Target, a protein N-acetyltransferase of the RimJ/RimL family from the FCB group: MIVKIRPLQEQDAYTSVKWRNDPEVFKYTGNTYKNEILLETELAWINRVIKNENEYRCAILADGVYVGNIYLTDITNESAEYHIFIGNKDYWGKGVAKQASLQILQYAFQKLKLKLVHLRVNRKNDSAIHLYKKIGFVEDSIDGDWILMLKKQVAQ

Starting design, a 68-residue minibinder: MLSDDERRELLERIREKYRRREAAIRAVAASGEYGYSAEQLHAMSQIKDFSTPEAERAYAALLDIQAR

Every structure and binding outcome described here comes from computational prediction, and none has been measured.

The site spans strands, loops and helices of the target. On one side, the target's L116, H118 and L148 form a packing surface bordered by the acidic D74, E78, E81, D140 and D143 and the basic R120. Binder helix 1 lies here, presenting L10, L11, I14 and Y18 among several charged side chains. Binder helix 2 meets target T29, H83 and W146, and the loop after it reaches target R20 and Y33. On binder helix 3, E56 pairs with target R48. Each variant is made from, and compared with, the best design so far, called the template.

One would expect the E22K variant to bind more weakly than the starting template. On binder helix 1, E22 forms a salt bridge with target R120 while lying near the like-charged target D143. Lysine pairs with D143 instead, but the binder shifts, and its helix 2 loses several contacts, including a backbone hydrogen bond to target H83. The new pair apparently does not make up for that rearrangement, and E22 stays.

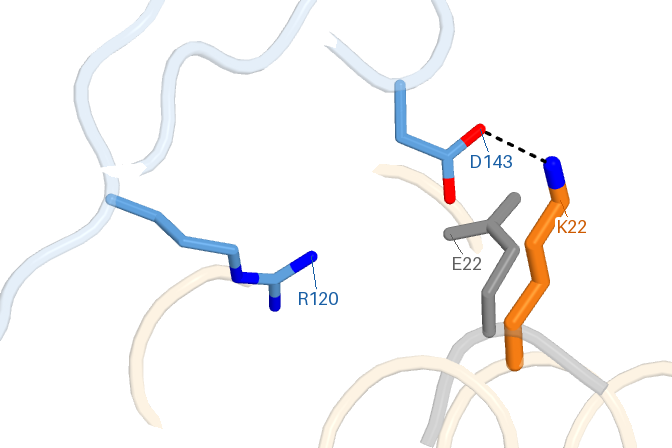
E22K beside target R120 and D143, with the old side chain in gray, the new one in orange and target residues in blue. These views use one predicted model apiece and draw its polar contacts as dashes; only those that persist from model to model count as bonds in the text.

For Y36F, the predicted binding is about unchanged. Binder Y36 sits in a loop and only grazes target T32, and phenylalanine makes no lasting contact with the target. The hydroxyl therefore seems to contribute little, and the template is kept.

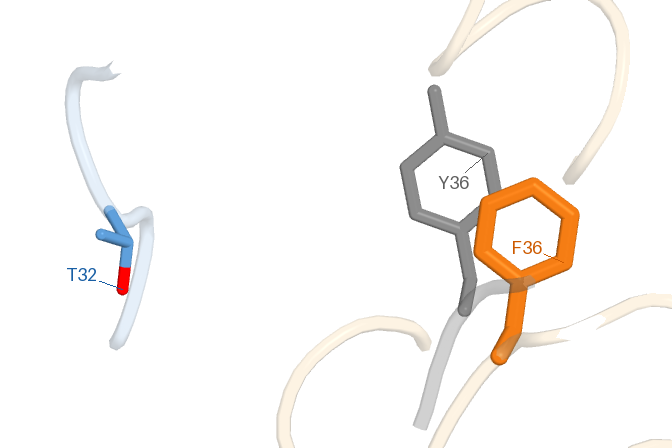
Y36F shown with target T32.

If H42R/Q46A/D49G is made, modelled binding stays roughly where it was. On binder helix 2, arginine rests against target W146 as histidine did. Alanine at 46 keeps the backbone hydrogen bond to target H83 but gives up contacts with target T29, R120 and W146. In the binder loop, glycine at 49 loses the salt bridge to target R20 and the hydrogen bond to target Y33. New packing against target G30 and T32 may offset these losses. The changes are not adopted.

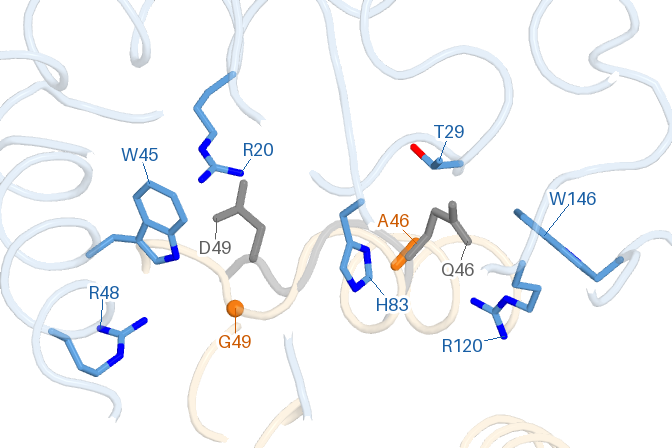
Q46A and D49G among target R20, T29, W45, R48, H83, R120 and W146.

The I47V variant is expected to bind about as tightly as the template. At the end of binder helix 2, isoleucine lies against target F26, whereas the smaller valine meets target H83 and makes a backbone hydrogen bond to target R57. This looks like an even exchange, and I47 remains.

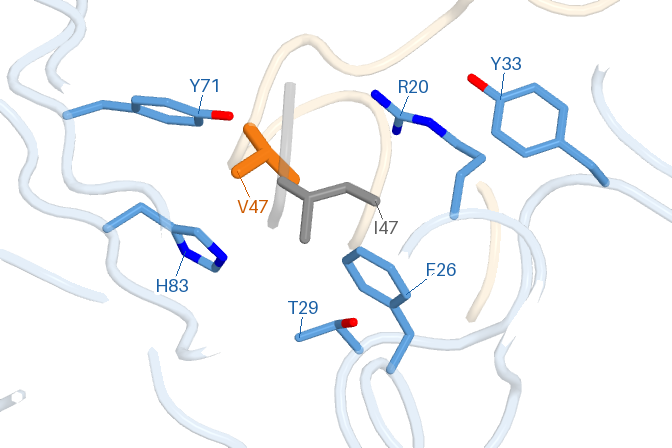
I47V with target R20, F26, T29, Y33, Y71 and H83.

For R15L, the prediction is little change in binding. Binder R15, on helix 1, pairs with target D140, while leucine contacts target L148 instead. Nearby, binder K17 loses its salt bridges, and in the loop binder S51 gains a hydrogen bond to target R20. The gains and losses appear to balance, and leucine is not carried forward.

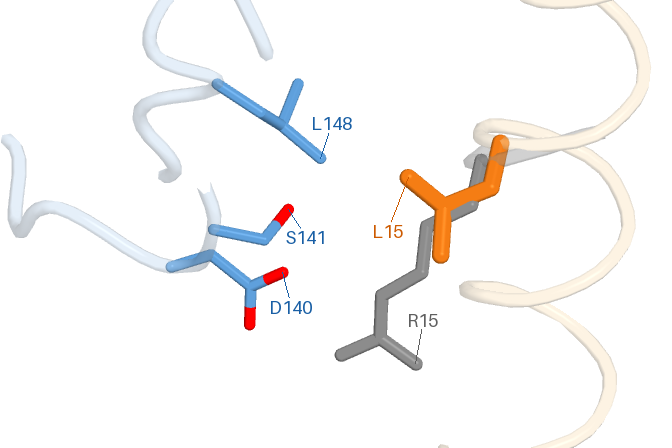
R15L near target D140, S141 and L148.

With R21F, predicted binding falls sharply. Binder R21 extends from helix 1 to form salt bridges with target D74 and E81. Phenylalanine cannot pair with these carboxylates and holds no stable contact, and the binder adopts a different pose. This single change suggests that the arginine helps fix the binder's position on the acidic patch, and R21 is retained.

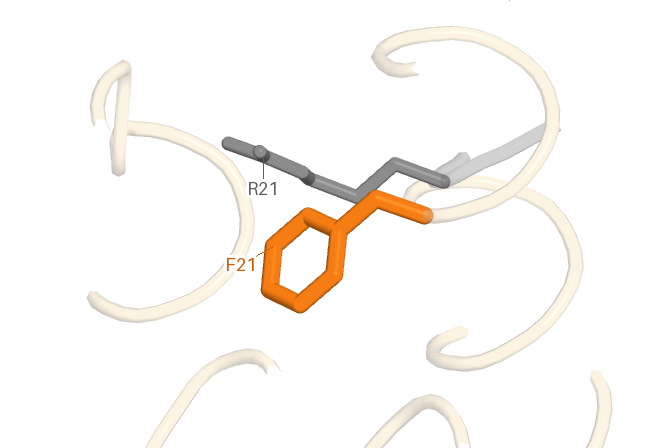
R21F with the old binder laid onto the new pose and no target residue near enough to draw.

One would expect L10Y/Y18V/Q40T to bind far more weakly than the template. On binder helix 1, L10 normally contacts target E78 and L116, and Y18 fits among target E81, H118, R120 and L148, hydrogen bonding to H118. Binder Q40, on helix 2, only brushes target T32. The variant cannot be placed reliably, so its contacts are unknown. Crowding at 10 or loss of the ring at 18 could be responsible, and the set is discarded.

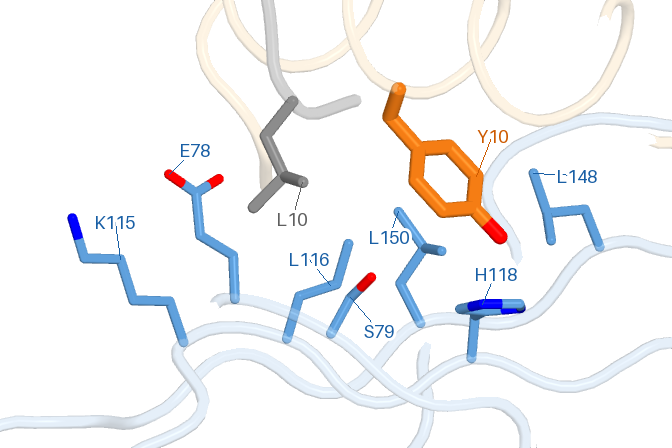
L10Y with target residues including E78, K115, L116 and H118.

For D49Q, the predicted binding improves. In the binder loop, glutamine gives up the aspartate's salt bridge to target R20 and hydrogen bond to target Y33, but it still lies against R20 and also reaches target W45. Binder I47 gains a backbone hydrogen bond to target Y71. The longer, neutral side chain may seat this version of the loop better, and the variant becomes the template.

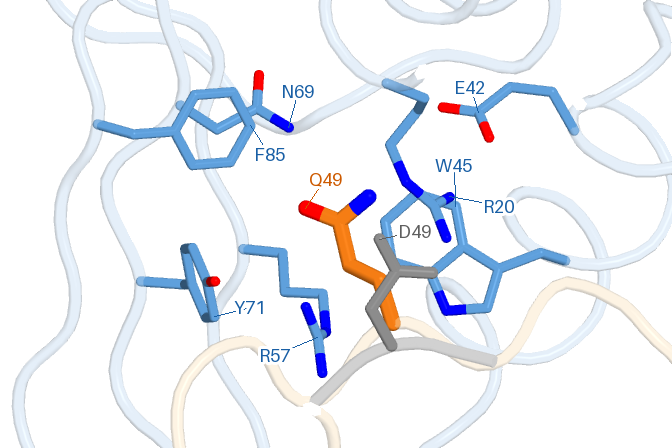
D49Q with target residues including R20, W45, R57 and Y71.

If Q46E/I47S/K48G is made in this template, modelled binding goes down. These changes span the end of binder helix 2 and the start of the loop. Glutamate at 46 loses the hydrogen bond to the backbone of target R120, and serine at 47 loses the packing against target F26 and T29. Glycine at 48 keeps a backbone hydrogen bond to target R57 but removes the salt bridges to target D74 and E81. No one change can be blamed, and the template stands.

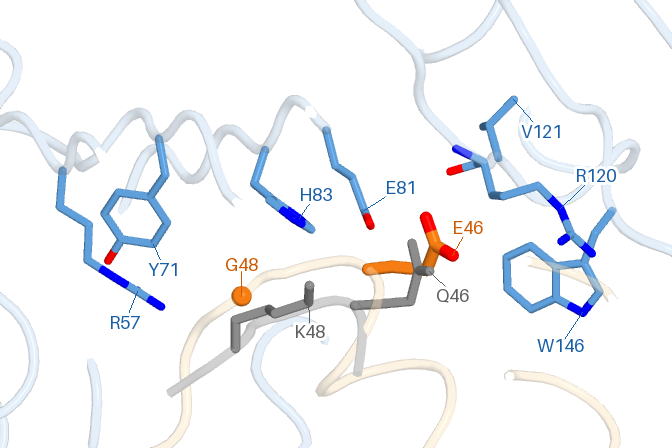
K48G and Q46E with target residues including R57, E81, H83, R120 and W146.

The E22R variant is expected to bind less tightly than the template. Like lysine earlier, arginine trades the salt bridge with target R120 for one with target D143. Farther away, binder I47 loses its backbone hydrogen bond to target Y71, and binder K48 its salt bridge to target E81. The cost may lie in these indirect losses, and the variant is set aside.

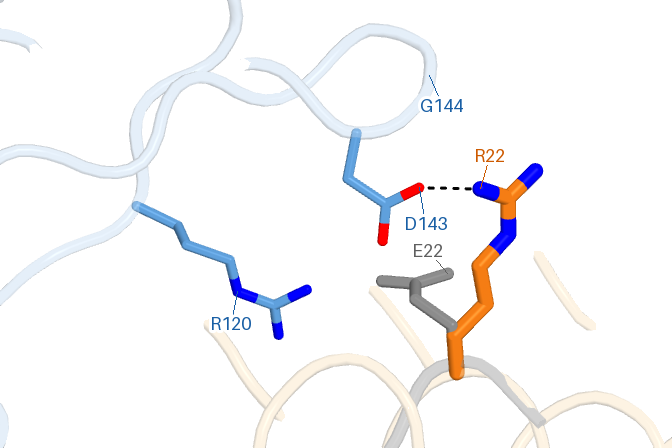
E22R beside target R120, D143 and G144.

For R13E/R15M/Y18F, the prediction is much weaker binding. All lie on binder helix 1. The first two changes remove salt bridges to target E78 and D140, although methionine finds target L148. Phenylalanine still rests on target R120 and L148 but loses contact with target E81 and H118, including the hydrogen bond. Since R15L was tolerated, the changes at 13 and 18 are the likelier causes, though neither is isolated. None is kept.

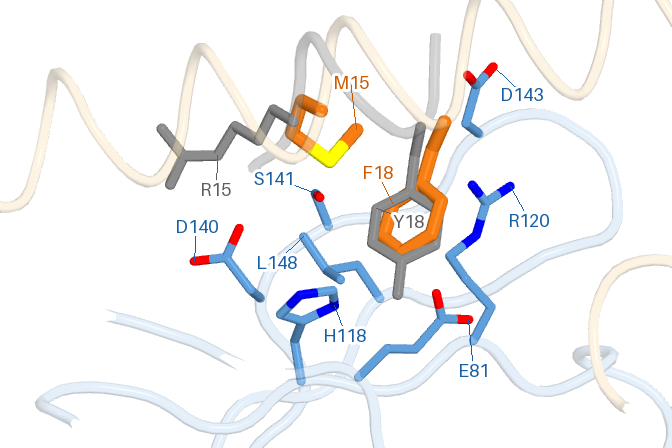
Y18F and R15M with target residues including E81, H118, R120, D140 and L148.

With E22R/K48G/Q49D, predicted binding goes up. Binder R22 pairs with target D143, and binder G48 keeps only the backbone hydrogen bond to target R57. The restored binder D49 now does more than in the starting design: it forms salt bridges with target R20 and R57, hydrogen bonds to target Y71 and lies against target W45. Glycine may give the loop the freedom to settle aspartate between the arginines. E22R alone was unfavorable, K48G belonged to an unfavorable set, and Q49D reverses an earlier gain, so the benefit appears to depend on the combination. All three enter the template.

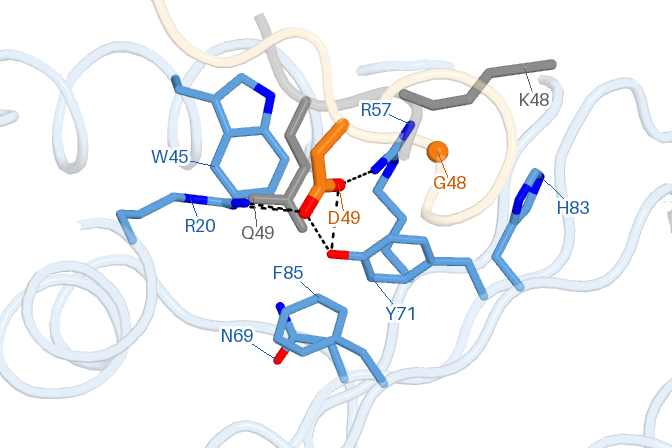
Q49D and K48G with target residues including R20, W45, R57 and Y71.

One would expect the E54Q variant to bind more tightly than this template. Position 54 is on binder helix 3, and neither side chain has a persistent contact with the target. Elsewhere, binder H42 and Q46 gain hydrogen bonds to target R120 and binder I47 meets target F85, while binder Y18 loses a hydrogen bond to target E81 and binder R21 its salt bridge to target D74. The contacts do not clearly explain the gain, which is presumably indirect. E54Q is carried forward.

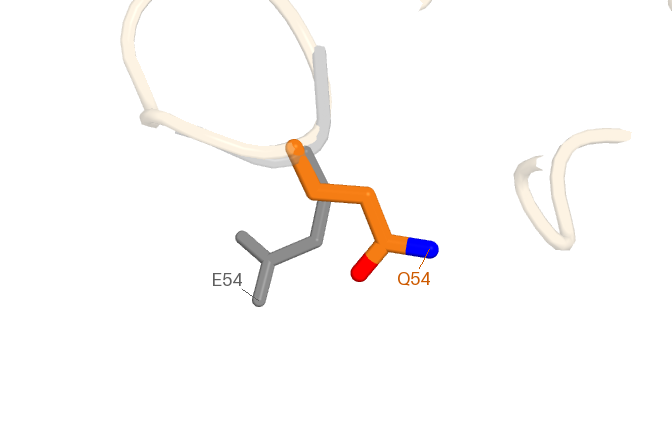
E54Q, with no target residue close enough to be drawn.

For R15K/E39H/A43G, the predicted binding is weakened. Lysine on binder helix 1 preserves the salt bridge to target D140 and adds contact with target L148. On binder helix 2, histidine at 39 reaches target G30, but glycine at 43 loses most of the alanine's contact with target T29. Binder S45 also loses its backbone hydrogen bond to target H83. Glycine may loosen the helix, though it is not tested alone. The template is unchanged.

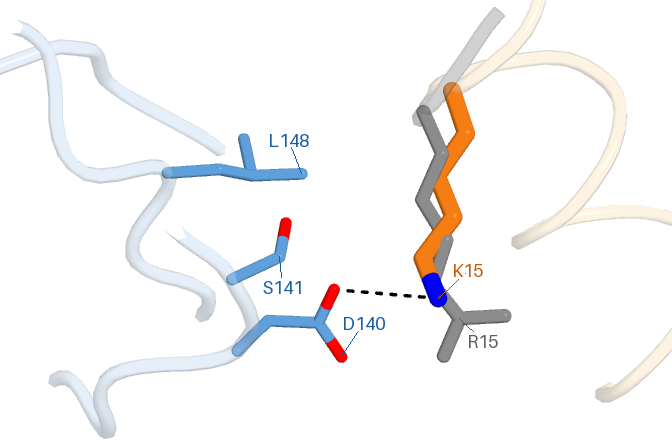
R15K near target D140, S141 and L148.

If L2P/Y18Q/F50R is made, modelled binding drops steeply. Near the binder's N terminus, proline contacts target K115 as leucine did. Glutamine at 18 hydrogen bonds to target R120 but abandons target E81, H118 and L148. In the binder loop, arginine at 50 loses a backbone hydrogen bond to target W45 and pairs with target E55, while approaching the like-charged target R57. Both the missing ring at 18 and this repulsion are plausible causes, and the variant is dropped.

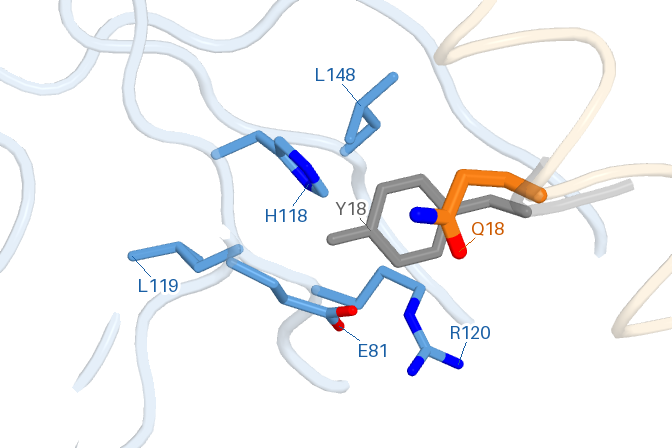
Y18Q among target E81, H118, L119, R120 and L148.

The Y18H/Q40S/A60L variant is expected to bind about as well as the template. Histidine at 18 retains the hydrogen bond to target H118 and the packing against target H118, R120 and L148, suggesting that another polar ring can stand in for tyrosine. Serine at 40 adds a hydrogen bond to the backbone of target G30, and position 60, on binder helix 3, has no regular target contact before or after. The changes are not taken up.

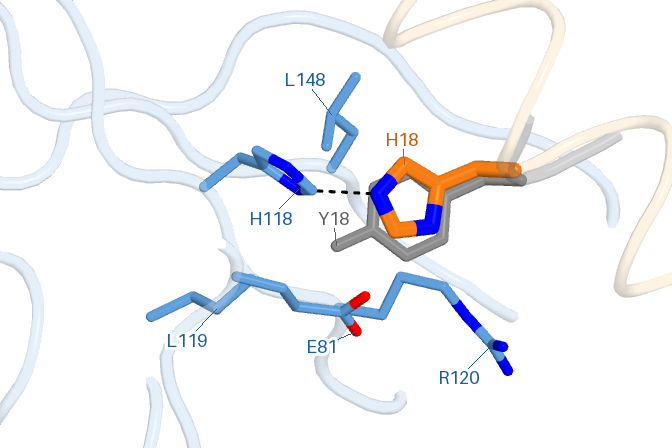
Y18H among target E81, H118, L119, R120 and L148.

For E39T, the prediction is weaker binding. Binder E39, on helix 2, has no sustained contact with the target, and threonine only skims target T29. Binder helix 1 gains some contacts, but binder S45, I47 and F50 lose theirs with target H83, F85 and W45, respectively. A β-branched side chain may disturb helix 2 and the loop after it, so E39 stays.

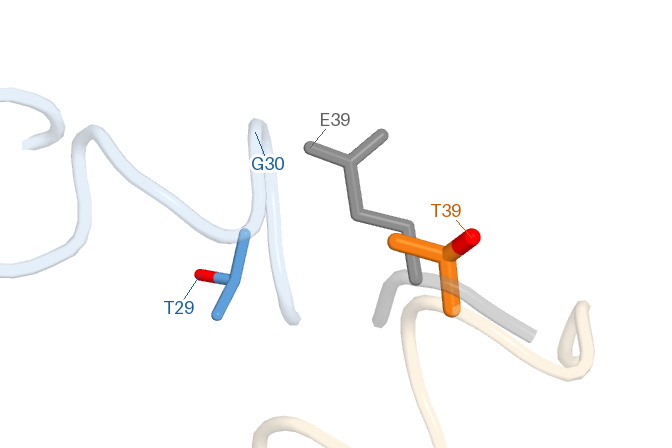
E39T beside target T29 and G30.

The best design overall carries E22R/K48G/E54Q relative to the start. It has a confidently modelled interface and is predicted to bind far better than the starting design.

Final design: MLSDDERRELLERIREKYRRRRAAIRAVAASGEYGYSAEQLHAMSQIGDFSTPQAERAYAALLDIQAR

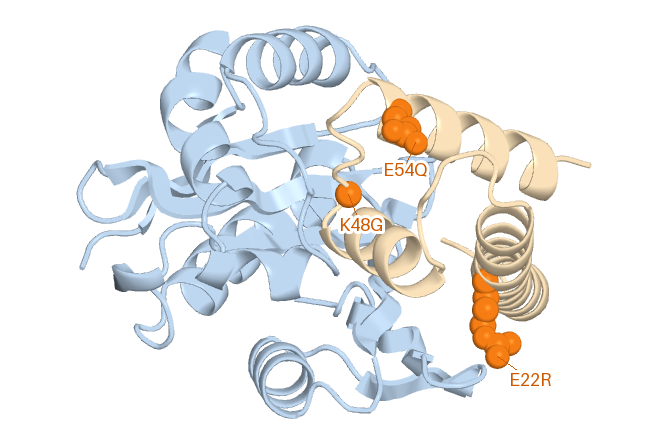
The final complex, with the target in pale blue, the binder in pale orange and the side chains that differ from the start as orange spheres.

The predictions favor a binder whose helix 1 lays nonpolar side chains, here L10, L11 and I14, across target L116, H118, L148 and L150, with basic residues facing the surrounding acids. The clearest requirement is binder R21 near target D74 and E81, alongside binder K17. Position 18 appears to need a ring that can also hydrogen bond to target H118, as tyrosine and histidine do, although it is only ever changed together with other positions. Position 15 accepts either arginine or leucine.

Along binder helix 2 and its following loop, the favored design keeps A43 against target T29, I47 against target T29 and F85, and backbone hydrogen bonds to target H83, R57 and W45. It places binder D49 against target R20, R57 and Y71, in combination with glycine at 48 and arginine at 22. With the original binder K48 and E22, glutamine is preferred at 49. Away from the contact surface, glutamine is favored over glutamate at 54.

The predictions argue against phenylalanine at 21, a positive charge at 22 without the accompanying loop changes, and threonine at 39. Less directly, they also argue against removing the polar ring at 18 or placing glycine at 43. A new salt bridge is not sufficient on this target, because its predicted value seems to depend on how well the rest of the binder stays seated.